User: Which surface of the target does this binder cover, and what is it like chemically? The target is creatininase from bacteria, and the binder is a 90-residue minibinder. Here are the two chains.
Target, creatininase: MERDLPLHLADMTYPEAATLRDAGAVGFLPTGATEAHGPHLPLSTDVIISRTSAERAVRRLRGKGRAAAVLPPLAYAVTEFAAGFGGTISLPLDTARAMVRDVILGAERAGFAAVVICNAHLEPGNLQALREGMEAAREGGARVAFPDVTRKPHALRLGDEFKSGACHAGRYETSLVMAAEPFLVRRTIAEKLAPNPSSLSVAIRDGKESFEEAGGPEAYFGWPADATEAEGNALHDVLADIYATAAEELLEG
Starting binder: MSKKEERLISIIENEIEEAKKGEAAYVMVNAVLEALRDLEKDFVKDEEDKEALNDYFEKIDDLDEVDDEEYNKNLAIYLTKMLDIIKKNS

Structure prediction before any mutation:
């Protein structure tokens, strides 16, 4: 009887990790930023979301008999909109792109047959770094997919706040963190936050370069007071399905 | 033409190119449509051209019902037609 492996590569011993090479495992790479997320959510919100959804994707693949693991998350990204808020750590684009490329190539050399990028940080500069890093890794021979949740088939499944473009530390992300790390949500603060329907998409269009200029002086947009744990669990399952489906498609193609 | 208007046109042109590649960001569509509304307000006085733009706005709204391939293909066409109307009037 084979031993159950930890879900996370980082929690494995090196002999346990070696079995992943023999099994042709898929690595799920959580990506996010260290970024201000309102007064009610931790700076690690993106990583919490991407990691938790990746864990559920791994469980789905293992339930179908496929070897898989969650890779150590990338917790640093391009995050310029939040740069004026405490604790935000932004990378230059060139650094972020190279890090994405090299982590994917490194995972392949470590024995992962394929990598799926599980991204929770939707800032355009980060999406650019992920796309370009992925393309460079593919040129280096990696098998990688990036199911970008801002694209139509995914975005339609993630609720009205997400589709509106007023999605930063609102109902969507607060619900996801409630489901994953309930004790990191400052609920009494979240319950009192006024709606902020200001659109980050419109602010980007208008040349705004910060959350403050975009109409988010507390680093949140949307409806955080409407968040629920139940919605967070449902959203994690949708994200996990997106990531697991991308993995299956990548292995079949 | 103001710098603001040039930025709005550039954003629409970029989304057209992304849609042609099948990579349009759905979460950005409202910002693109608002850019078109702002440019319409600034440049389009002709009632027939306003009606034509309104028909395209409705067609884009209907793209919520189609798959991603059809979304991208038709978005590229509709945005191109709308921008042509605006540029004709600018």
């Amino acid at each position: 009887m084979e031993r159950d492996l930890p879900l996370h590569l980082a929690d494995m011993t090196y002999p346990e990790a070696a079995t992943l090479r023999d099994a042709g495992a898929v690595g799920f790479l959580p990506t996010g930023a260290t970024e201000a997320h309102g007064p009610h959510l931790p700076l690690s919100t993106d990583v919490i979301i991407s990691r938790t959804s990746a864990e559920r994707a791994v469980r789905r693949l293992r339930g179908k008999g496929r070897a898989a693991a969650v890779l150590p998350p990338l917790a640093y990204a391009v995050t310029e909109f939040a740069a004026g808020f405490g604790g935000t750590i932004s990378l230059p684009l060139d650094t972020a792109r190279a890090m994405v490329r090299d982590v994917i190539l490194g995972a392949e050399r470590a024995g992962f047959a394929a990598v799926v990028i599980c991204n929770a940080h939707l800032e355009p500069g980060n999406l650019q770094a992920l796309r370009e890093g992925m393309e460079a890794a593919r040129e280096g021979g990696a098998r990688v997919a990036f199911p970008d949740v801002t694209r139509k088939p995914h975005a339609l499944r993630l609720g009205d706040e997400f589709k509106s473009g007023a999605c930063h530390a609102g109902r969507y992300e607060t619900s996801l963190v409630m489901a994953a790390e309930p004790f990191l949500v400052r609920r009494t603060i979240a319950e009192k936050l006024a709606p902020n329907p200001s659109s980050l998409s419109v602010a980007i269009r208008d040349g705004k370069e910060s959350f403050e200029e975009a109409g988010g002086p507390e680093a949140y947009f949307g409806w955080p007071a409407d968040a629920t744990e139940a919605e967070g669990n449902a959203l994690h399952d949708v994200l996990a399905d997106i990531y697991a489906t991308a993995a299956e498609e990548l292995l079949e193609g | 033409m103001s710098k603001k208007e040039e930025r709005l046109i550039s954003i629409i042109e970029n989304e057209i190119e992304e849609a042609k590649k099948g990579e349009a960001a759905y979460v950005m569509v409202n910002a693109v449509l608002e850019a078109l509304r702002d440019l319409e307000k600034d440049f389009v006085k002709d009632e027939e051209d306003k009606e034509a733009l309104n028909d395209y706005f409705e067609k884009i709204d209907d793209l919520d019902e189609v798959d991603d391939e059809e979304y991208n293909k038709n978005l590229a066409i509709y945005l191109t037609k709308m921008l042509d109307i605006i540029k004709k009037n600018s």

Model: The modelled site is mostly helical, with loop residues at its edges. It has two characters. One is basic: Arg131, Arg151, Lys152, Lys163 and Arg205 of the target all lie there. The other is greasy: Leu127, Leu156, Phe162, Leu200 and Ile204 offer carbon-rich surface between the charges. Thr150 and Ser201 add small polar groups, and Glu135 is a lone acid among many bases. Every structure and ranking discussed here is a model's prediction, not a laboratory measurement. The starting binder is not placed with confidence, so its own contacts can't be described. Each round compares one substitution with the template, meaning the best design so far.

User: Start with Val66 to Gln, in a binder loop. How does it fare?

Model: It ranks level with the template, so Val66 stays. In the variant's model, the backbone of Gln66 hydrogen-bonds to the target's Lys152. With no reliable earlier pose, we can't tell whether that contact is new. It is also made by the backbone, which every amino acid has, so it says little about the Gln side chain itself.

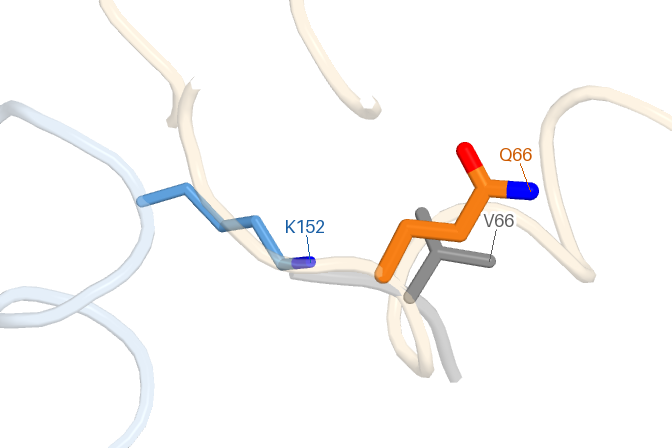
The binder's Val66 to Gln substitution beside target Lys152, with the old side chain gray, the new one orange and the target residue blue. The close-ups each come from a single predicted structure, whose polar contacts are dashed; a bond that most other predictions lack is treated as absent in the text.

User: Next, Asn30 to His, on the binder's second helix.

Model: Computed binding is essentially unchanged, and Asn30 is kept. Neither version is placed confidently, so there are no contacts to compare. His is larger than Asn and carries an aromatic ring, but the prediction shows no clear benefit or cost from that here.

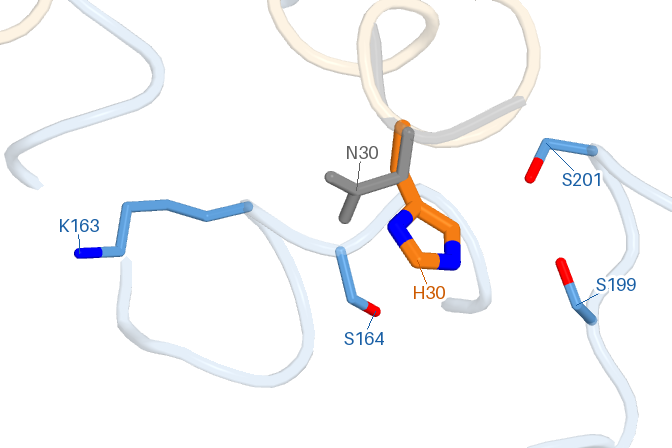
The binder's Asn30 to His substitution, drawn with target residues Lys163, Ser164, Ser199 and Ser201.

User: What about Tyr26 to Asp, near the start of that same helix?

Model: This one is less likely to bind, by the model, and Tyr26 remains. The poses before and after are both uncertain, so the contacts can't explain the drop. A cautious inference is that the position needs bulk: Asp gives up a large aromatic ring for a short, charged group. Its negative charge might have seemed welcome near so many bases, but charge alone evidently doesn't make up the difference.

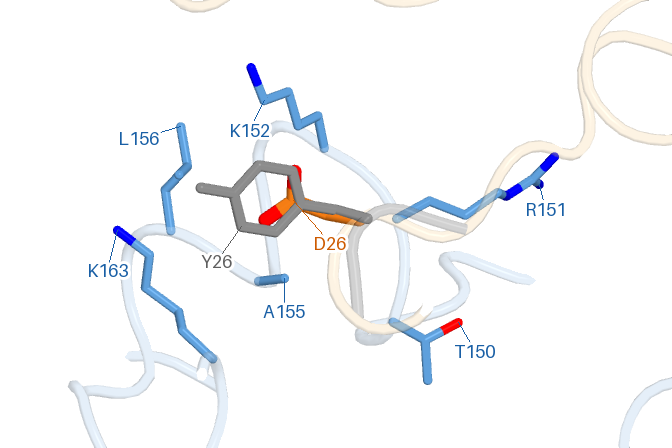
The binder's Tyr26 to Asp substitution, drawn with target residues Thr150, Arg151, Lys152, Ala155, Leu156 and Lys163.

User: Now Leu8 to Trp, on the binder's first helix.

Model: The substitution is predicted to improve binding, and the template now carries Trp8. In the new model, Trp8 lies against the target's Arg205 and hydrogen-bonds to Asp206. Leu8 had no reliable pose to compare with, but the chemistry is suggestive: Trp offers a broad aromatic face and a polar N-H group, whereas Leu is smaller and purely greasy. That combination probably suits a spot where a long basic side chain neighbours an acid.

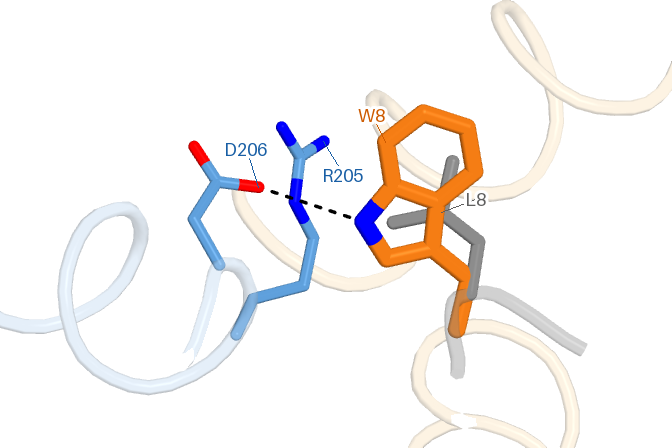
The binder's Leu8 to Trp substitution beside target residues Arg205 and Asp206.

User: Then Glu23 to Met, in the loop before the second helix.

Model: It ranks about even with the template, so Glu23 stays. Glu23 makes only slight contact with the target's Arg131 and Arg151. Met23 rests more fully against Arg131, and the binder's Glu18 gains a salt bridge with that same arginine. The closer contact comes at the price of an acid facing basic residues, and the two effects may roughly cancel.

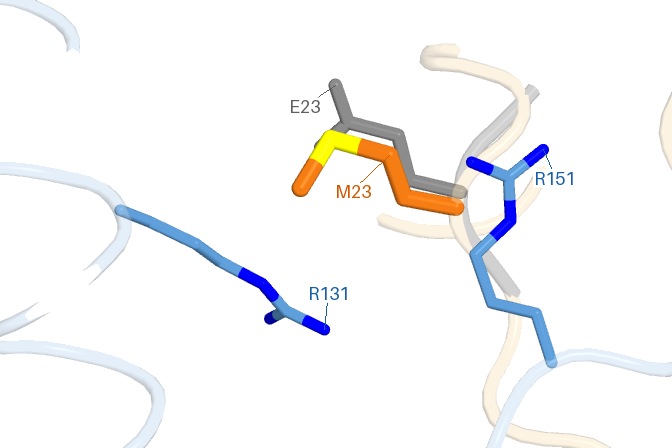
The binder's Glu23 to Met substitution near target residues Arg131 and Arg151.

User: Take Ala35 to Gly, on the second helix.

Model: Computed binding goes down, and Ala35 is retained. In the template, Ala35 sits snugly against the target's Arg205. The Gly variant has no pose the model trusts. Gly lacks the methyl group that fills this contact and also makes helices more flexible, so either loss could contribute.

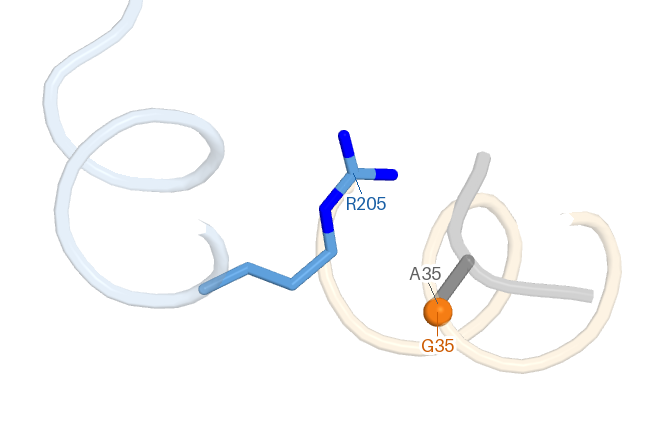
The binder's Ala35 to Gly substitution beside target Arg205.

User: Back in the loop at position 66, consider Val66 to Ser.

Model: The variant ranks far lower, and Val66 stays. The template's Val66 hydrogen-bonds to the target's Lys152 through its backbone, and the Ser variant loses any trustworthy placement. Ser could in principle make the same backbone bond, so the listed contact doesn't explain so large a fall. The side chain does become smaller and more polar, but the polar Gln was neutral on the starting design, so polarity alone is not a safe explanation.

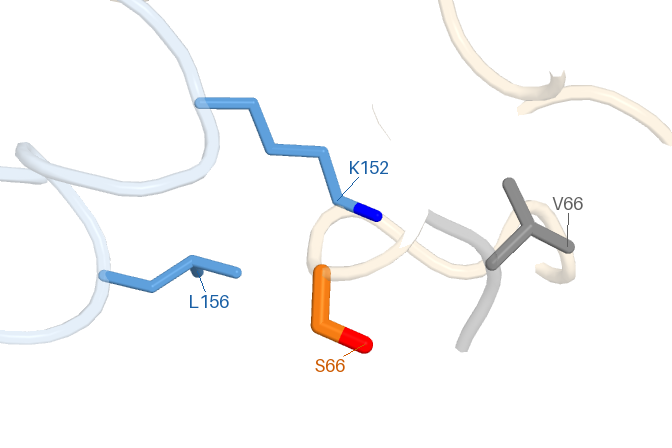
The binder's Val66 to Ser substitution, with the variant laid onto the earlier design's pose, near target residues Lys152 and Leu156.

User: And Tyr26 to Phe, which keeps the ring?

Model: It is predicted to impair binding, so Tyr26 holds its place. In the template, Tyr26 shares a backbone-to-backbone hydrogen bond with the target's Thr150, and its side chain lies against Arg151, Lys152, Ala155 and Leu156. With Phe, the pose is no longer confident. The two residues differ only by Tyr's hydroxyl, so that group probably matters, although the modelled contacts don't show what it does.

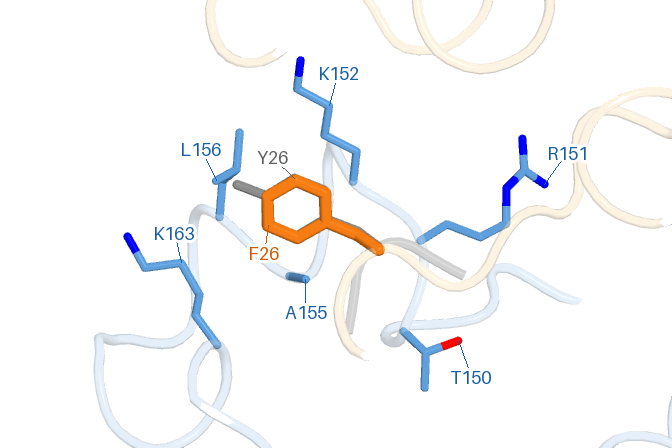
The binder's Tyr26 to Phe substitution among target residues Thr150, Arg151, Lys152, Ala155, Leu156 and Lys163.

User: One residue earlier, try Ala25 to Asn.

Model: It is more likely to bind, by the model, and the template now has Asn25 alongside Trp8. Ala25 only grazes the target's Thr150, while Asn25 makes fuller contact with it. The exchange isn't free, because the binder's Val27 loses a backbone hydrogen bond to Ser201. Asn is larger than Ala and polar, which plausibly suits a neighbour like Thr.

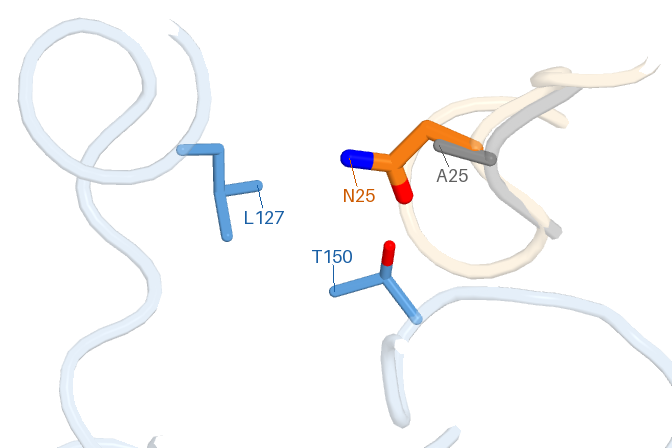
The binder's Ala25 to Asn substitution near target residues Leu127 and Thr150.

User: What does Val66 to Arg do?

Model: It sends the design much lower in the ranking, and Val66 is kept again. The template's backbone hydrogen bond to the target's Lys152 is there before the change, but the Arg variant has no dependable pose. Arg would bring a positive charge close to a lysine, and repulsion between like charges is a likely part of the problem.

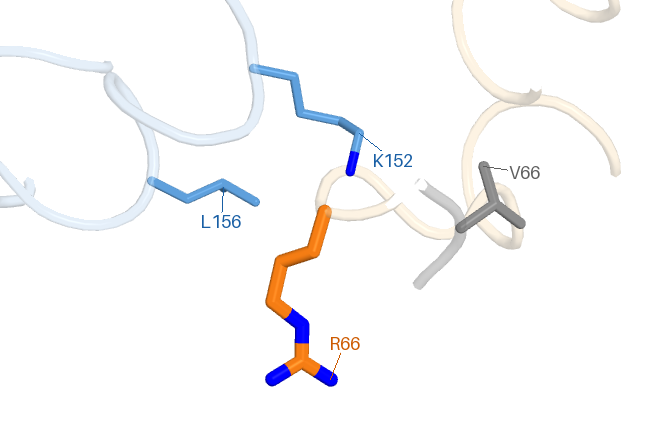
The binder's Val66 to Arg substitution, with the variant laid onto the earlier design's pose, near target residues Lys152 and Leu156.

User: On the second helix again, Asn30 to Lys.

Model: Computed binding goes up, and Lys30 joins the template. The local contact doesn't account for it: Asn30's side chain hydrogen-bonds to the backbone of the target's Lys163, whereas Lys30 makes only light contact with that residue. The gains lie elsewhere. The binder's Arg7 forms a salt bridge with Asp206, Glu15 forms one with Arg205, and Asn25 hydrogen-bonds to Thr150. In return, Arg7 gives up hydrogen bonds to the backbones of Ile204 and Arg205, and its contact with Gly207. The new charge pairs may explain the improvement, but how Lys30 would bring them about is unclear.

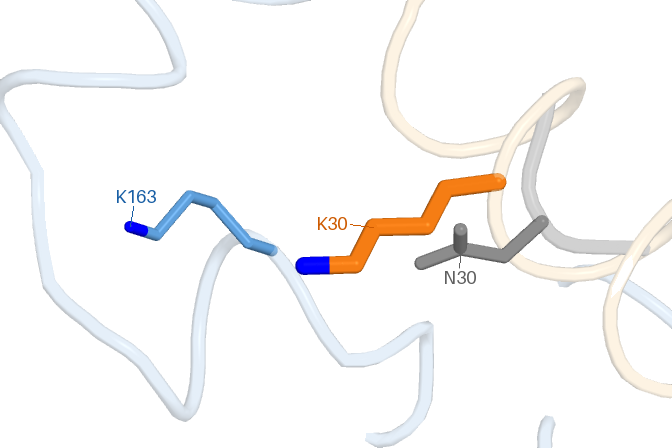
The binder's Asn30 to Lys substitution beside target Lys163.

User: Next door, Ala31 to Gly.

Model: The variant ranks lower, so Ala31 stays. Ala31 lightly touches the target's Ser199, Ser201 and Val202, and Gly31 keeps only the last two. That is a small change in contact. Gly's greater flexibility within a helix may add to the cost.

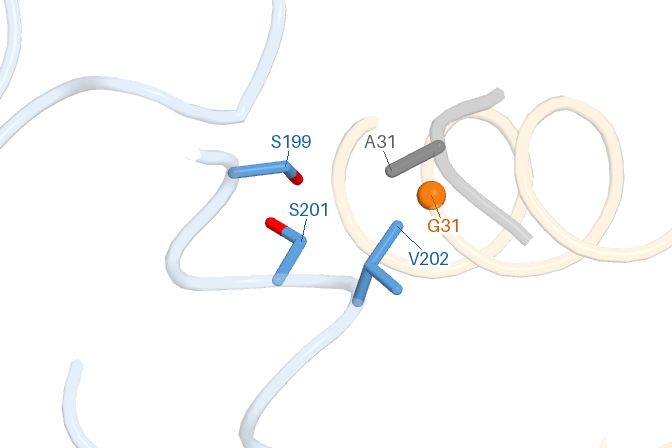
The binder's Ala31 to Gly substitution near target residues Ser199, Ser201 and Val202.

User: Now Glu15 to Lys, on the first helix. That reverses a charge.

Model: It is predicted to improve binding, and Lys15 enters the template. On local chemistry this is a surprise, since Glu15 has a salt bridge with the target's Arg205 and Lys15 has no lasting contact with the target. Other contacts shift in both directions. Arg7's side chain gains a hydrogen bond to the backbone of Ile204, Trp8 moves against Ile204, and Ala31 meets Leu200. Meanwhile Arg7 loses its salt bridge with Asp206, Ile11 its contact with Arg205, and Tyr26 its contact with Ala155. The added greasy contacts may help, but they don't clearly explain the gain.

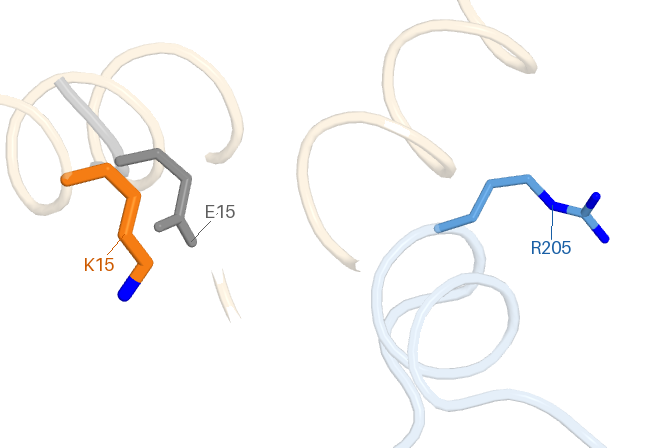
The binder's Glu15 to Lys substitution beside target Arg205.

User: What of Asp49 to Gln, on the third helix?

Model: The predictions put it on a par with the template, and Asp49 remains. Neither side chain has a lasting contact with the target, so a neutral result is unsurprising: removing a charge this far from the interface should matter little to binding.

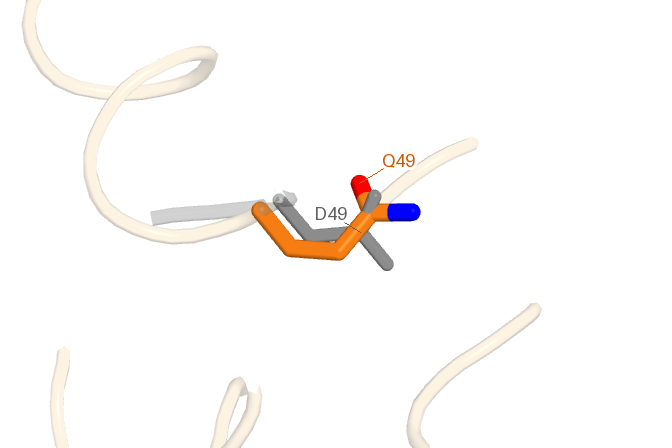
The binder's Asp49 to Gln substitution, with no target residue close enough to be drawn.

User: Ala31 to Gly once more, now that the template has changed?

Model: Here the predicted loss is large, and Ala31 stays. In this template, Ala31 fits closely against the target's Leu200 and Ser201, while Gly31 has only faint contact with Ser201, Val202 and Arg205. Trp8 shifts from Ile204 to Arg205 and Asp206, and Ile11 regains Arg205. But Arg7 loses its hydrogen bond to the backbone of Ile204, and Glu23 loses its salt bridge with Arg131. Ala's methyl group has more to lose here than in the earlier template, which fits the bigger drop.

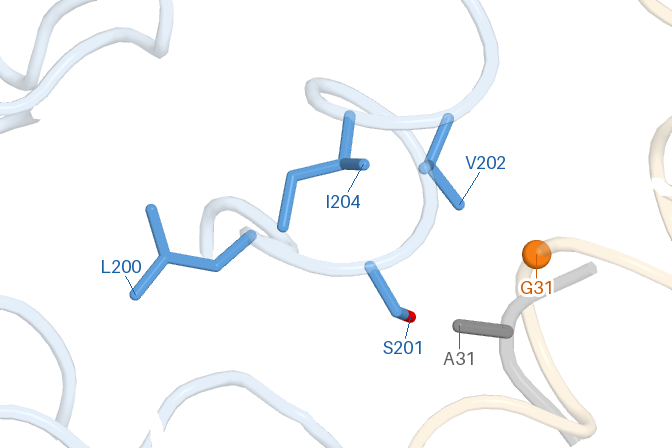
The binder's Ala31 to Gly substitution among target residues Leu200, Ser201, Val202 and Ile204.

User: And Asp68 to Glu, on the fourth helix?

Model: Nothing much changes in the ranking, and Asp68 is kept. Both residues form a salt bridge with the target's Arg151 and lie against Pro153. Glu is one carbon longer but has the same charge, and the site appears to accept either length.

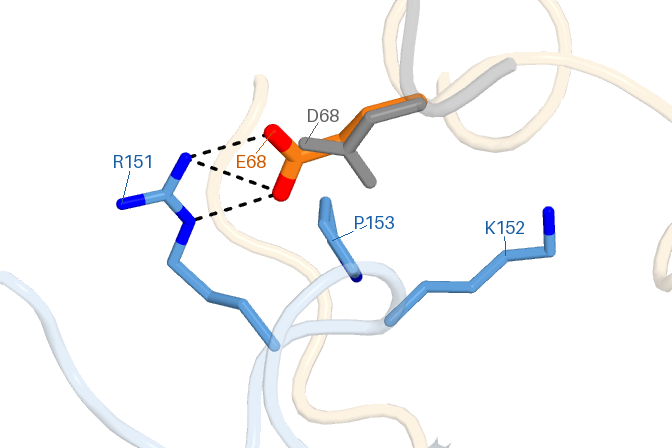
The binder's Asp68 to Glu substitution near target residues Arg151, Lys152 and Pro153.

User: So which design comes out best overall?

Model: The best is the template with Trp8, Lys15, Asn25 and Lys30. It ranks far above the starting design, and its predicted interface is confident.
Best design: MSKKEERWISIIENKIEEAKKGEANYVMVKAVLEALRDLEKDFVKDEEDKEALNDYFEKIDDLDEVDDEEYNKNLAIYLTKMLDIIKKNS

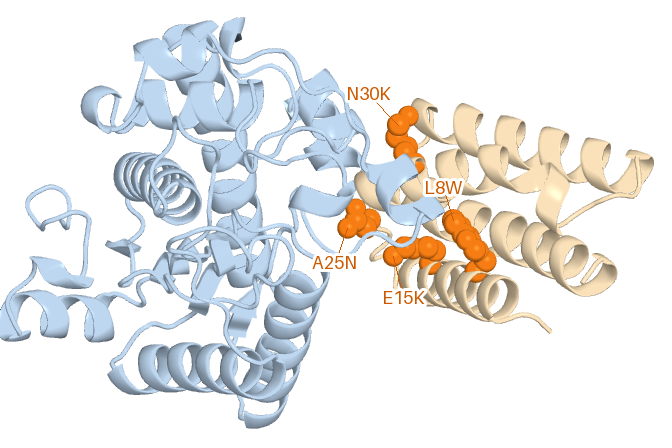
The whole final complex, with the target pale blue, the binder pale orange and the side chains that differ from the start shown as orange spheres.

User: What does this target want from a binder, then?

Model: The predictions favor a second helix that lies close to the target along its length. Small residues belong where it comes nearest: Ala31 against Leu200 and Ser201, and Ala35 against Ser201 and Arg205. Gly ranks lower at both. Val27, Met28 and Val32 cover greasy surface around Phe162, Leu200 and Ile204.

At the start of that helix, position 26 calls for Tyr, as both Asp and Phe rank lower. Just before it, a polar Asn25 beside Thr150 is favored over Ala. On the first helix, a large aromatic residue at position 8 is favored over Leu, and its contacts can move between Ile204 and the Arg205 and Asp206 pair.

The basic patch favors acids placed to meet it. In the final model, Glu23 pairs with Arg131, Asp38 with Arg205 and Asp68 with Arg151. These are not equally strict: Glu serves as well as Asp at 68, and Met ranks level at 23, where Glu also sits near the target's acidic Glu135.

Keep Val at position 66. Ser and Arg both cost a great deal there, and although Gln is neutral, it was tried only on the starting design. Avoid extra positive charge beside Lys152 in particular. Yet a rule against all basic residues would be wrong, because Lys15 and Lys30 are both predicted to help, for reasons the contacts leave partly open.